# Antibody recognition of a bacterial steroid delta-isomerase

Target, steroid delta-isomerase: MTPAQIVRNWIDRFNASDIEGLAALYAPDAINHQVVTKPLKGRDEIKKLFEVEFGRAKMVCIPEKLHEAGDWAILEWRDPLGLQGCGFFEVKNDLIVFQRGYFDQLTFFRIQGIPVPEEYLKS

Starting antibody Fv: VH: EVQLVESGGGLVQPGGSLRLSCAASGFSVSSFAIHWVRQAPGKGLEWVGWILLYIDRTDYADSVKGRFTISADTSKNTAYLQMNSLRAEDTAVYYCARAEYAMDYWGQGTLVTVSS VL: DIQMTQSPSSLSASVGDRVTITCRASQDIDDWLAWYQQKPGKAPKLLIYSATSLQSGVPSRFSGSGSGTDFTLTISSLQPEDFATYYCQQSGGSSITFGQGTKVEIK

A model of the two together, with the target as the first chain:
């Protein structure tokens, strides 16, 4: 399977709240790093996050564009609340081994109803 | 259905401590900022602080900084406000609220009275 | 901190009146401004977010306008259930602050 096919499957399982199917796309030692947070290391830690989130709320990923470069897929996405971002997925042996996410932090803080952290306000 | 329920309010002496709970349902406390807001009797609203577990951050109003600590337990889907070194001016109804652009869901509040 | 000043502190109006409440920020907060309604003994209720966006389930007689430092909440036709205190709230600075409130009384 290509990296893009794996990420398409990721999107489908994410939008279906399919925790087992979503976790199964990750390698045992995979890293999921949203750059504003600490990395989640290992399939088990990644699955725990999905278990908590999908058990309490519906999560929606709206794909905008999907690019492929070698072993990588890059997903441009948005959510229903107006957040936009991109995800980088490195795929080896049909499993996600590394995921890094970037998203619009100002919009994120606005959606969260919190001020921009003080360190972002300094020149 | 989104819901928040505060508990743990009561009467406490100056210098004492009290821990408030904010039990959430219909959303995950790990994904949304949870705010604490208080209102002294007959007064306006005062923001106390927020926690956003997703980015592992908290922040506090200057009036409570160093005395109050906000935490959360994802296994119980509950946020907490630990209040230490309480003063008479901390007497208020304490609300927790979820934020989605603004504080869109509030609990009913729990009264904290700091009096000798 | 950014100070939020509401005007007036209180007002009396009749059912059917157009009511306006203003809120002034001490610094530019763009549109990071919300309006809340609070009735006695109850938690606040969100009316407007992002200065102008009407919260789901809020009657269309409520509207918000403004950006920068000057903001207005308008009730186009006051109803008996609109007797309450109204607060603005900013999140455009390093902290969150509320205005002091505006009490709306029905004549």
């Amino acid at each position: 399977m290509t990296p893009a096919q794996i990420v398409r499957n990721w999107i489908d399982r994410f939008n279906a709240s399919d925790i087992e199917g979503l976790a199964a796309l990750y390698a045992p030692d995979a890293i999921n790093h949203q750059v504003v947070t600490k990395p989640l290391k290992g399939r088990d830690e990644i699955k725990k996050l999905f278990e908590v989130e999908f058990g309490r709320a519906k999560m929606v990923c709206i794909p905008e564009k999907l690019h492929e470069a070698g072993d990588w897929a890059i997903l441009e996405w948005r959510d229903p609340l107006g957040l936009q971002g991109c995800g980088f997925f490195e795929v080896k042996n049909d499993l996600i081994v590394f995921q890094r996410g970037y998203f619009d932090q100002l919009t994120f803080f606005r959606i969260q109803g919190i001020p921009v952290p003080e360190e972002y306000l300094k020149s | 259905e989104v819901q928040l329920v505060e508990s743990g309010g009561g009467l406490v002496q100056p210098g004492g401590s009290l821990r408030l709970s904010c039990a959430a349902s219909g959303f995950s406390v790990s994904s949304f900022a949870i705010h604490w807001v208080r209102q002294a009797p007959g007064k306006g609203l005062e923001w106390v602080g927020w926690i956003l577990l997703y980015i592992d951050r908290t922040d506090y109003a200057d009036s409570v900084k160093g005395r109050f600590t906000i935490s959360a337990d994802t296994s119980k889907n509950t946020a907490y406000l630990q209040m230490n070194s309480l003063r008479a001016e901390d007497t208020a109804v304490y609300y927790c609220a979820r934020a989605e652009y603004a504080m869109d869901y509030w609990g009913q509040g729990t009264l904290v009275t700091v009096s000798s | 901190d950014i100070q939020m000043t509401q005007s007036p502190s209180s007002l009396s109006a009749s059912v059917g009146d157009r009511v306006t409440i203003t809120c002034r920020a001490s610094q530019d907060i763009d549109d990071w401004l919300a309006w809340y309604q609070q009735k006695p003994g109850k938690a606040p209720k969100l009316l407007i977010y992002s200065a102008t966006s009407l919260q789901s389930g809020v009657p269309s007689r409520f509207s918000g306008s403004g950006s920068g430092t000057d903001f207005t909440l308008t009730i186009s036709s006051l109803q008996p259930e609109d007797f309450a205190t109204y607060y603005c709230q900013q999140s455009g600075g390093s902290s969150i602050t509320f205005g002091q409130g505006t009490k709306v009384e029905i004549k």

Antibody residues carry the prefix HC (heavy chain) or LC (light chain) and are numbered sequentially along each chain; unprefixed residues belong to the target. All structures and changes in binding come from computation, not measurement.

## The site

The starting antibody grips the target helix L106–Q112 and the following loop. In CDR-H1, the backbones of HC S31 and HC A33 hydrogen-bond to Q112. CDR-H2 surrounds F108 with HC L52, HC Y54 and HC I55, while HC Y101 in CDR-H3 lies against R110 and I111. Salt bridges join LC D31 to R110 and HC R57 to E119.

Each variant is made from, and compared with, the parent sequence: the best design so far.

## Variant 1: HC G26I+S30G+L52I

Predicted affinity falls, and the parent sequence stays. HC I52 keeps the leucine's contacts with F108 and Q112 and adds I114, while CDR-H1 positions HC 26 and HC 30 still only graze the target. HC S31 loses its bond to Q112, perhaps because the flexible glycine or the β-branched isoleucines shift its loop.

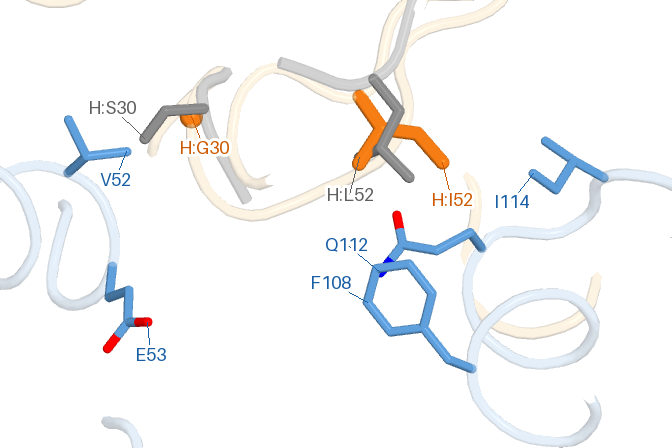
HC L52I+S30G near target V52, F108, Q112 and I114, with old side chains gray, new ones orange and target residues blue. Only one of the repeated predictions is pictured each time, with dashes for its possible hydrogen bonds; the text follows the consensus of the predictions, so the two can differ.

## Variant 2: LC S50F+S94Y

Predicted affinity holds level, so neither mutation is kept. LC F50 in CDR-L2 turns a glancing contact with R110 into packing, and LC Y94 in CDR-L3 reaches L121 as well as E118. However, HC Y101 stops packing against R110, which may cancel the gains.

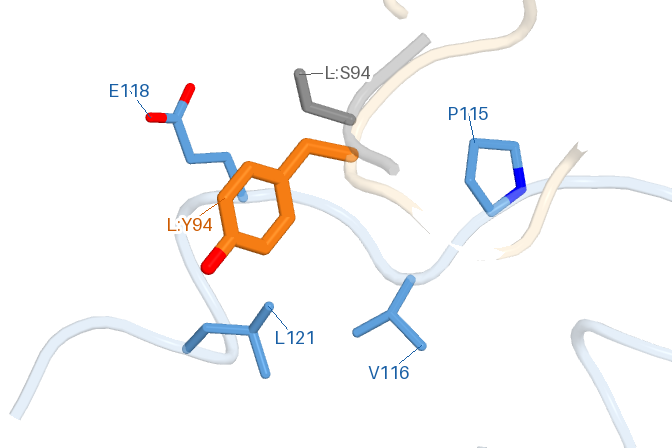
LC S94Y beside target P115, E118 and L121.

## Variant 3: HC S30N+I55T

There is little change in predicted affinity, and the parent sequence stands. HC N30 hydrogen-bonds to E53, where serine merely brushed V52. The more polar HC T55 still meets V36 and F108, but HC Y54 leaves F108, possibly offsetting the new bond.

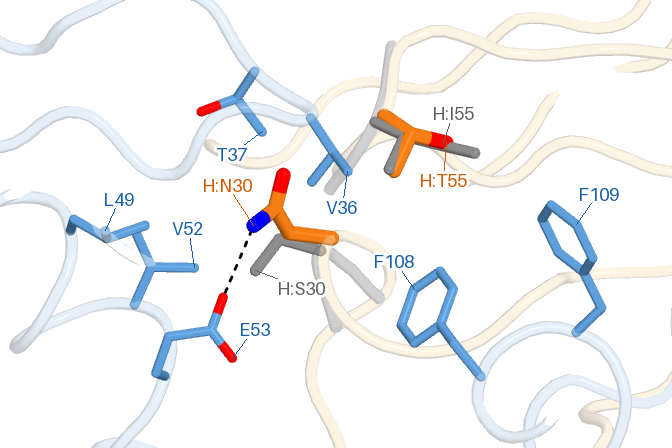
HC S30N+I55T with target V36, V52, E53 and F108.

## Variant 4: HC G26W+L52S + LC D31W

Predicted affinity drops, and the variant is set aside. None of the new residues makes a stable target contact. HC S52 gives up leucine's packing against F108 and Q112, and LC W31 in CDR-L1 forfeits the salt bridge to R110. Both CDR-H1 backbone bonds to Q112 also disappear, and new packing around V52, E53 and G55 apparently cannot compensate.

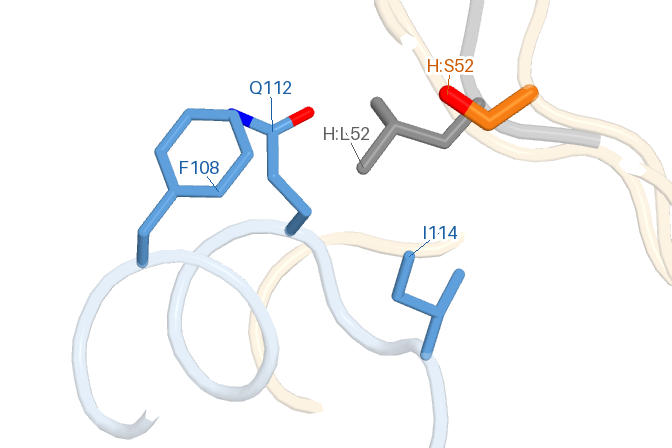
HC L52S facing target F108, Q112 and I114.

## Variant 5: HC S28Y+F32I+D56H

These mutations leave predicted affinity about the same and are not retained. In CDR-H1, HC Y28 rests against G55, where serine only skimmed V52 and R56, and HC I32 remains as marginal as the phenylalanine. HC 56 in CDR-H2 has no lasting contact either way.

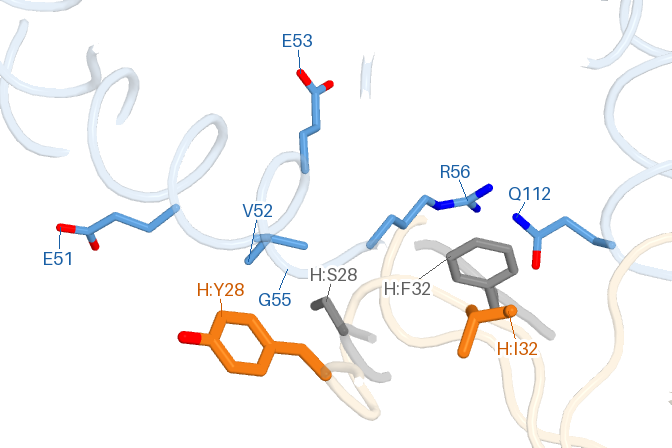
HC S28Y+F32I near target V52, G55, R56 and Q112.

## Variant 6: HC S28T+Y54L

Predicted affinity is essentially unchanged, as is the parent sequence. HC T28 remains peripheral. HC L54 loses tyrosine's contacts with T37 and F103 but keeps F108, suggesting that a smaller hydrophobic side chain can do the main job here.

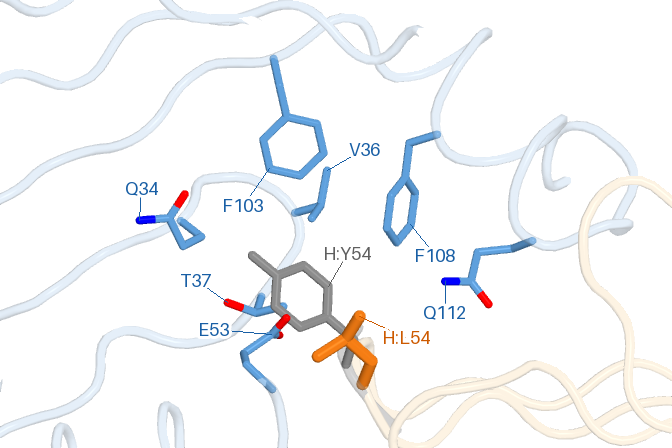
HC Y54L among target T37, F103 and F108.

## Variant 7: HC F32Y + LC S91R+S94T

Predicted affinity neither rises nor falls appreciably, so the parent sequence remains. HC Y32 still just brushes Q112, and LC T94 still meets E118. In CDR-L3, LC R91 replaces faint contacts with packing against R110 and G113 and a bond to the R110 backbone. The cost of bringing two positive charges together may absorb that benefit.

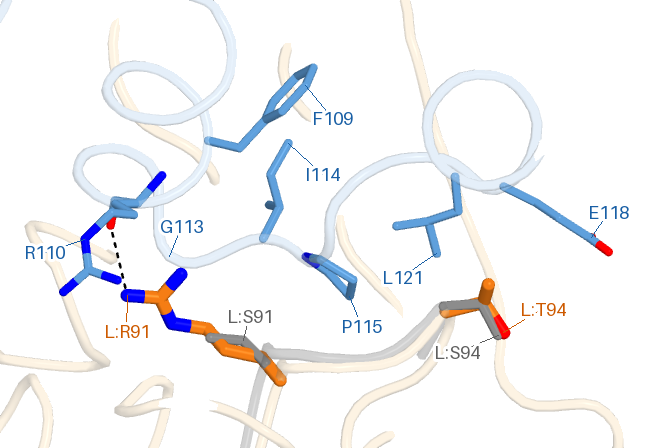
LC S91R+S94T alongside target R110, G113 and E118.

## Variant 8: HC A33V+I55L+A99R

Predicted affinity falls sharply, and the variant is discarded. The complex cannot be modelled reliably, so only the old contacts offer clues. HC A33 sits against Q112, HC I55 against V36 and F108, and HC A99 in CDR-H3 just beside I111–G113. Enlarging the alanines may crowd the helix end.

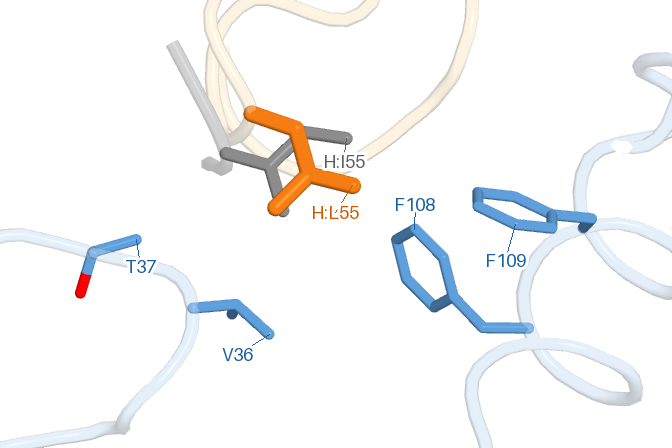
HC I55L with target V36, T37, F108 and F109.

## Variant 9: HC R57H+A99N+Y101F

A large fall in predicted affinity rules this variant out, and its binding geometry is uncertain. Histidine at HC 57 is unlikely to preserve the salt bridge to E119, and phenylalanine at HC 101 lacks the hydroxyl that bonds to the L81 backbone. HC 99 also grows. Any of these could contribute.

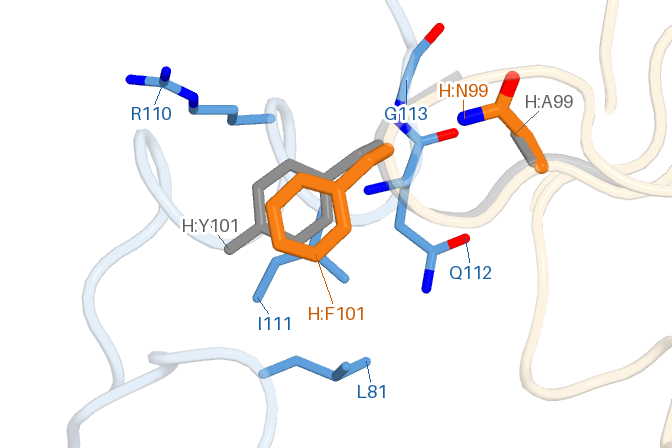
HC A99N+Y101F with target L81, R110, I111 and Q112.

## Variant 10: HC L52M+A99I + LC W32Q

Predicted affinity drops steeply, leaving the parent sequence in place, and no dependable model of the complex emerges. The mutations replace the leucine against F108 and Q112 and the CDR-L1 tryptophan against F109 and R110. Variants 8 to 10 all enlarge HC A99, which suggests a tight space, although none isolates that change.

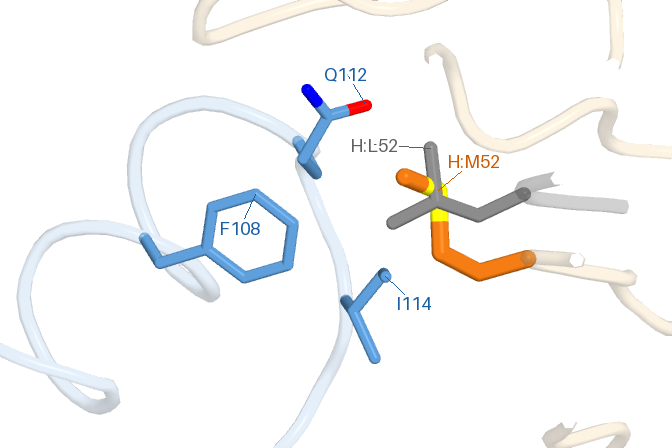
HC L52M with target F108, Q112 and I114.

## Variant 11: HC F32Y+L52F + LC S91N

Predicted affinity rises, and this becomes the parent sequence. Two marginal positions engage: HC Y32 packs against R56, and LC N91 against P115. HC F52 retains F108 and Q112, while HC Y54 gains L49, V52 and E53. The added packing seems to outweigh the loss of both CDR-H1 backbone bonds to Q112, but no single mutation can be credited.

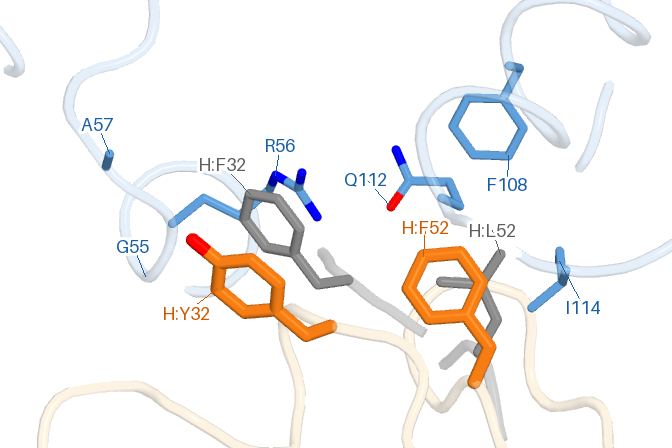
HC F32Y+L52F near target R56, F108 and Q112.

## Variant 12: HC S30Y+F52L

Predicted affinity rises again, and both mutations carry forward. Where serine hardly reached V52, HC Y30 lays its broad ring across the helical residues L49, V52 and E53. HC 52 reverts to leucine with the same partners, and the two backbone bonds to Q112 return. HC S31 releases bonds to V52 and R56, and HC Y32 leaves R56. The pair plausibly lets CDR-H1 hold two target helices at once.

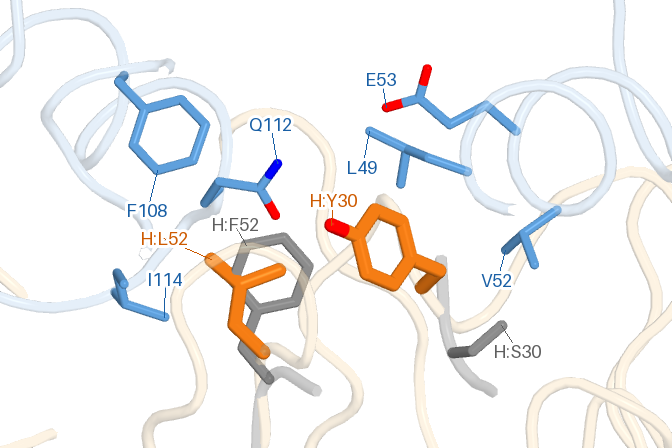
HC S30Y+F52L with target L49, V52, E53, F108 and Q112.

## Variant 13: HC Y54S + LC N91L+S94N

This combination lowers predicted affinity and is dropped. In the parent sequence, HC Y54 covers V36, T37, F103 and F108; serine scarcely reaches this largely hydrophobic patch. LC L91 touches G113 but cannot make asparagine's hydrogen bond to its backbone, while LC N94 keeps E118. The lost packing and bond are both likely causes.

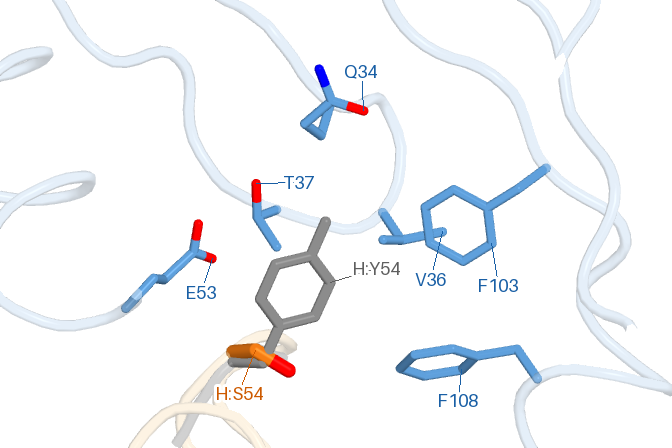
HC Y54S facing target V36, T37, F103 and F108.

## Variant 14: HC Y54L+D104A + LC S94K

A rise in predicted affinity makes this the new parent sequence. HC L54 keeps T37 and F108 but not V36 or F103. LC K94 packs against E118 as serine did, now with a complementary charge, and HC 104 in CDR-H3 makes no stable contact before or after.

Elsewhere, HC Y32 gains L81, HC H35 bonds to the Q112 backbone, and the backbone of framework residue HC T74 bonds to R56, while some packing against V36, E53 and Q112 is lost. The interface may settle more favorably overall, but the contacts do not single out a cause.

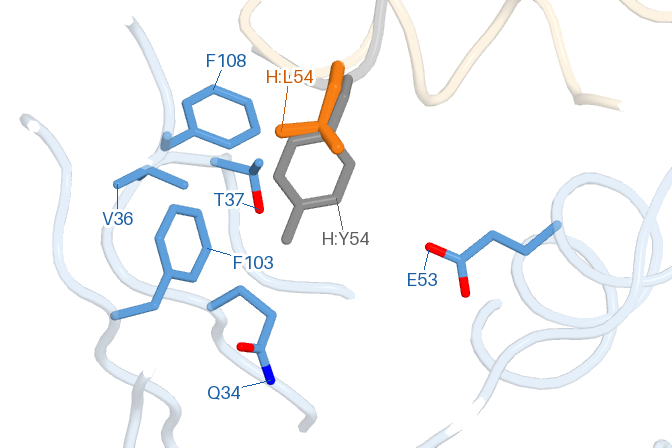
HC Y54L beside target V36, T37, F103 and F108.

## Variant 15: HC A33L+Y101Q + LC K94R

Predicted affinity falls a long way, and the parent sequence is retained. HC Q101 keeps the backbone-to-backbone bond with I111 but loses tyrosine's packing against R110 and I111 and its bond to L81. That loss is a plausible cause, though the bulkier HC L33, which adds packing against Q112 and I114, may also strain the fit. A new salt bridge from LC R94 to E118 does not rescue the variant.

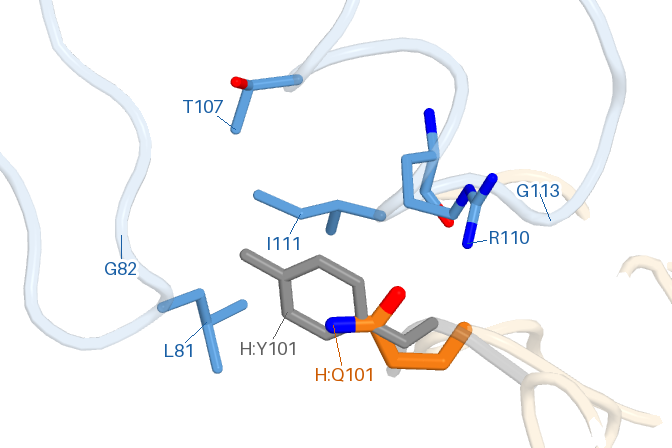
HC Y101Q near target L81, R110 and I111.

## Variant 16: HC S28Y+I55V+R98H

Predicted affinity declines, so nothing carries forward. HC Y28 packs against V52, E53 and R56 but loses serine's bond to the V52 backbone. HC Y30 meanwhile leaves L49 and V52, as if the two rings compete for one surface. HC V55 firms up a contact with F109, but HC H98 in CDR-H3 loses a faint one with L81, and HC Y32 leaves L81 too.

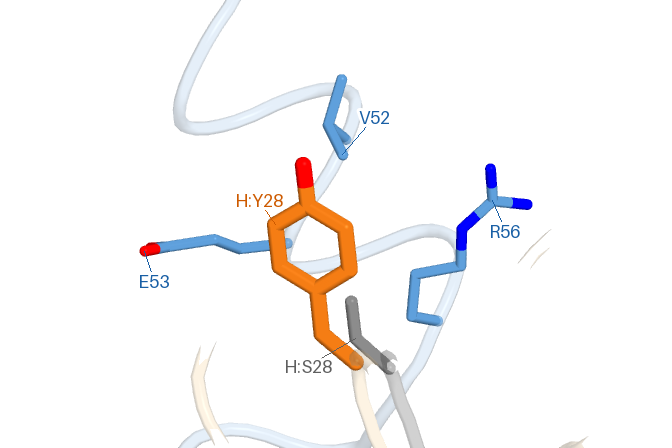
HC S28Y beside target V52, E53 and R56.

## Variant 17: HC Y32V+Y101L

The fall in predicted affinity is large, and the variant is not kept. Both positions lose L81: HC V32 no longer packs against it, and HC L101 has no hydroxyl for its backbone. HC S28 also loses its bond to V52. Because the leucine preserves the contacts with R110 and I111, the loss of L81 is a likely explanation, though the two mutations cannot be separated.

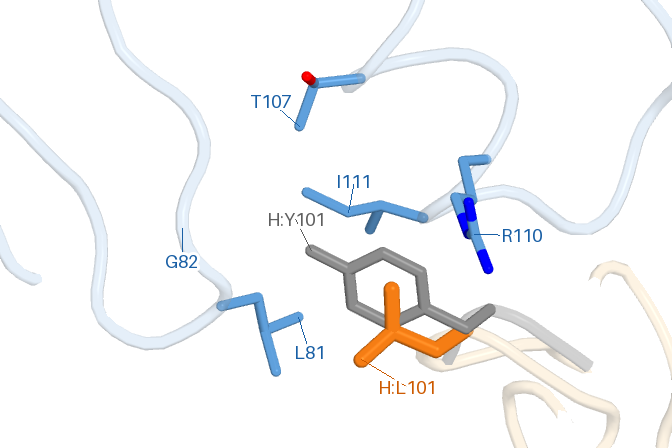
HC Y101L with target L81, R110 and I111.

## The resulting design

Variant 14 is the best overall, with predicted affinity far above the start. It carries HC S30Y+F32Y+Y54L+D104A + LC S91N+S94K.

Final sequence: VH: EVQLVESGGGLVQPGGSLRLSCAASGFSVYSYAIHWVRQAPGKGLEWVGWILLLIDRTDYADSVKGRFTISADTSKNTAYLQMNSLRAEDTAVYYCARAEYAMAYWGQGTLVTVSS VL: DIQMTQSPSSLSASVGDRVTITCRASQDIDDWLAWYQQKPGKAPKLLIYSATSLQSGVPSRFSGSGSGTDFTLTISSLQPEDFATYYCQQNGGKSITFGQGTKVEIK

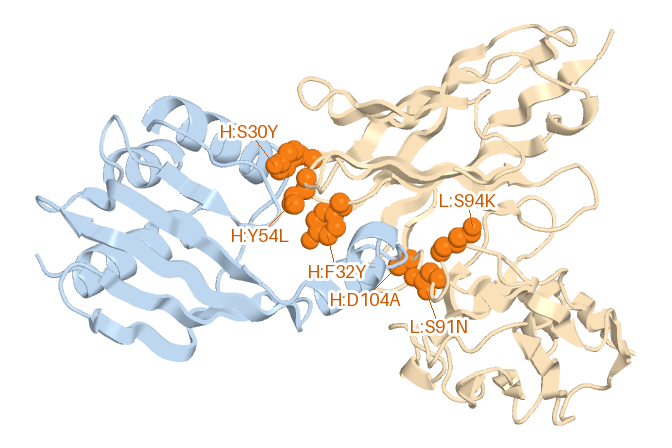
The final complex, with the target pale blue, the antibody pale orange and side chains that differ from the start as orange spheres.

## What this target wants from a binder

The predictions favor a close fit around the helix ending at Q112. Tyrosine suits HC 101, offering a ring to R110 and I111 and a hydroxyl to the L81 backbone, with HC Y32 also covering L81. Small alanines at HC 33 and HC 99 leave room for Q112, and hydrophobic side chains at HC 52 and HC 54 cover F108, with leucine sufficient at both. R110 is met by the acidic LC D31 and the aromatic LC W32.

Around this core, the favored design places an aromatic HC Y30 against L49 and V52, beside a small, polar HC S28. Hydrophobic HC W50 and LC I96 cover I114 and P115, LC N91 hydrogen-bonds to the G113 backbone, and basic LC K94 and HC R57 face E118 and E119.

Because the mutations come in groups, these preferences are inferences. The predictions argue against enlarging HC A33 or HC A99, replacing HC Y101, or cutting HC 52 or HC 54 down to serine. New contacts at the rim often bring no predicted gain when existing ones are lost in exchange.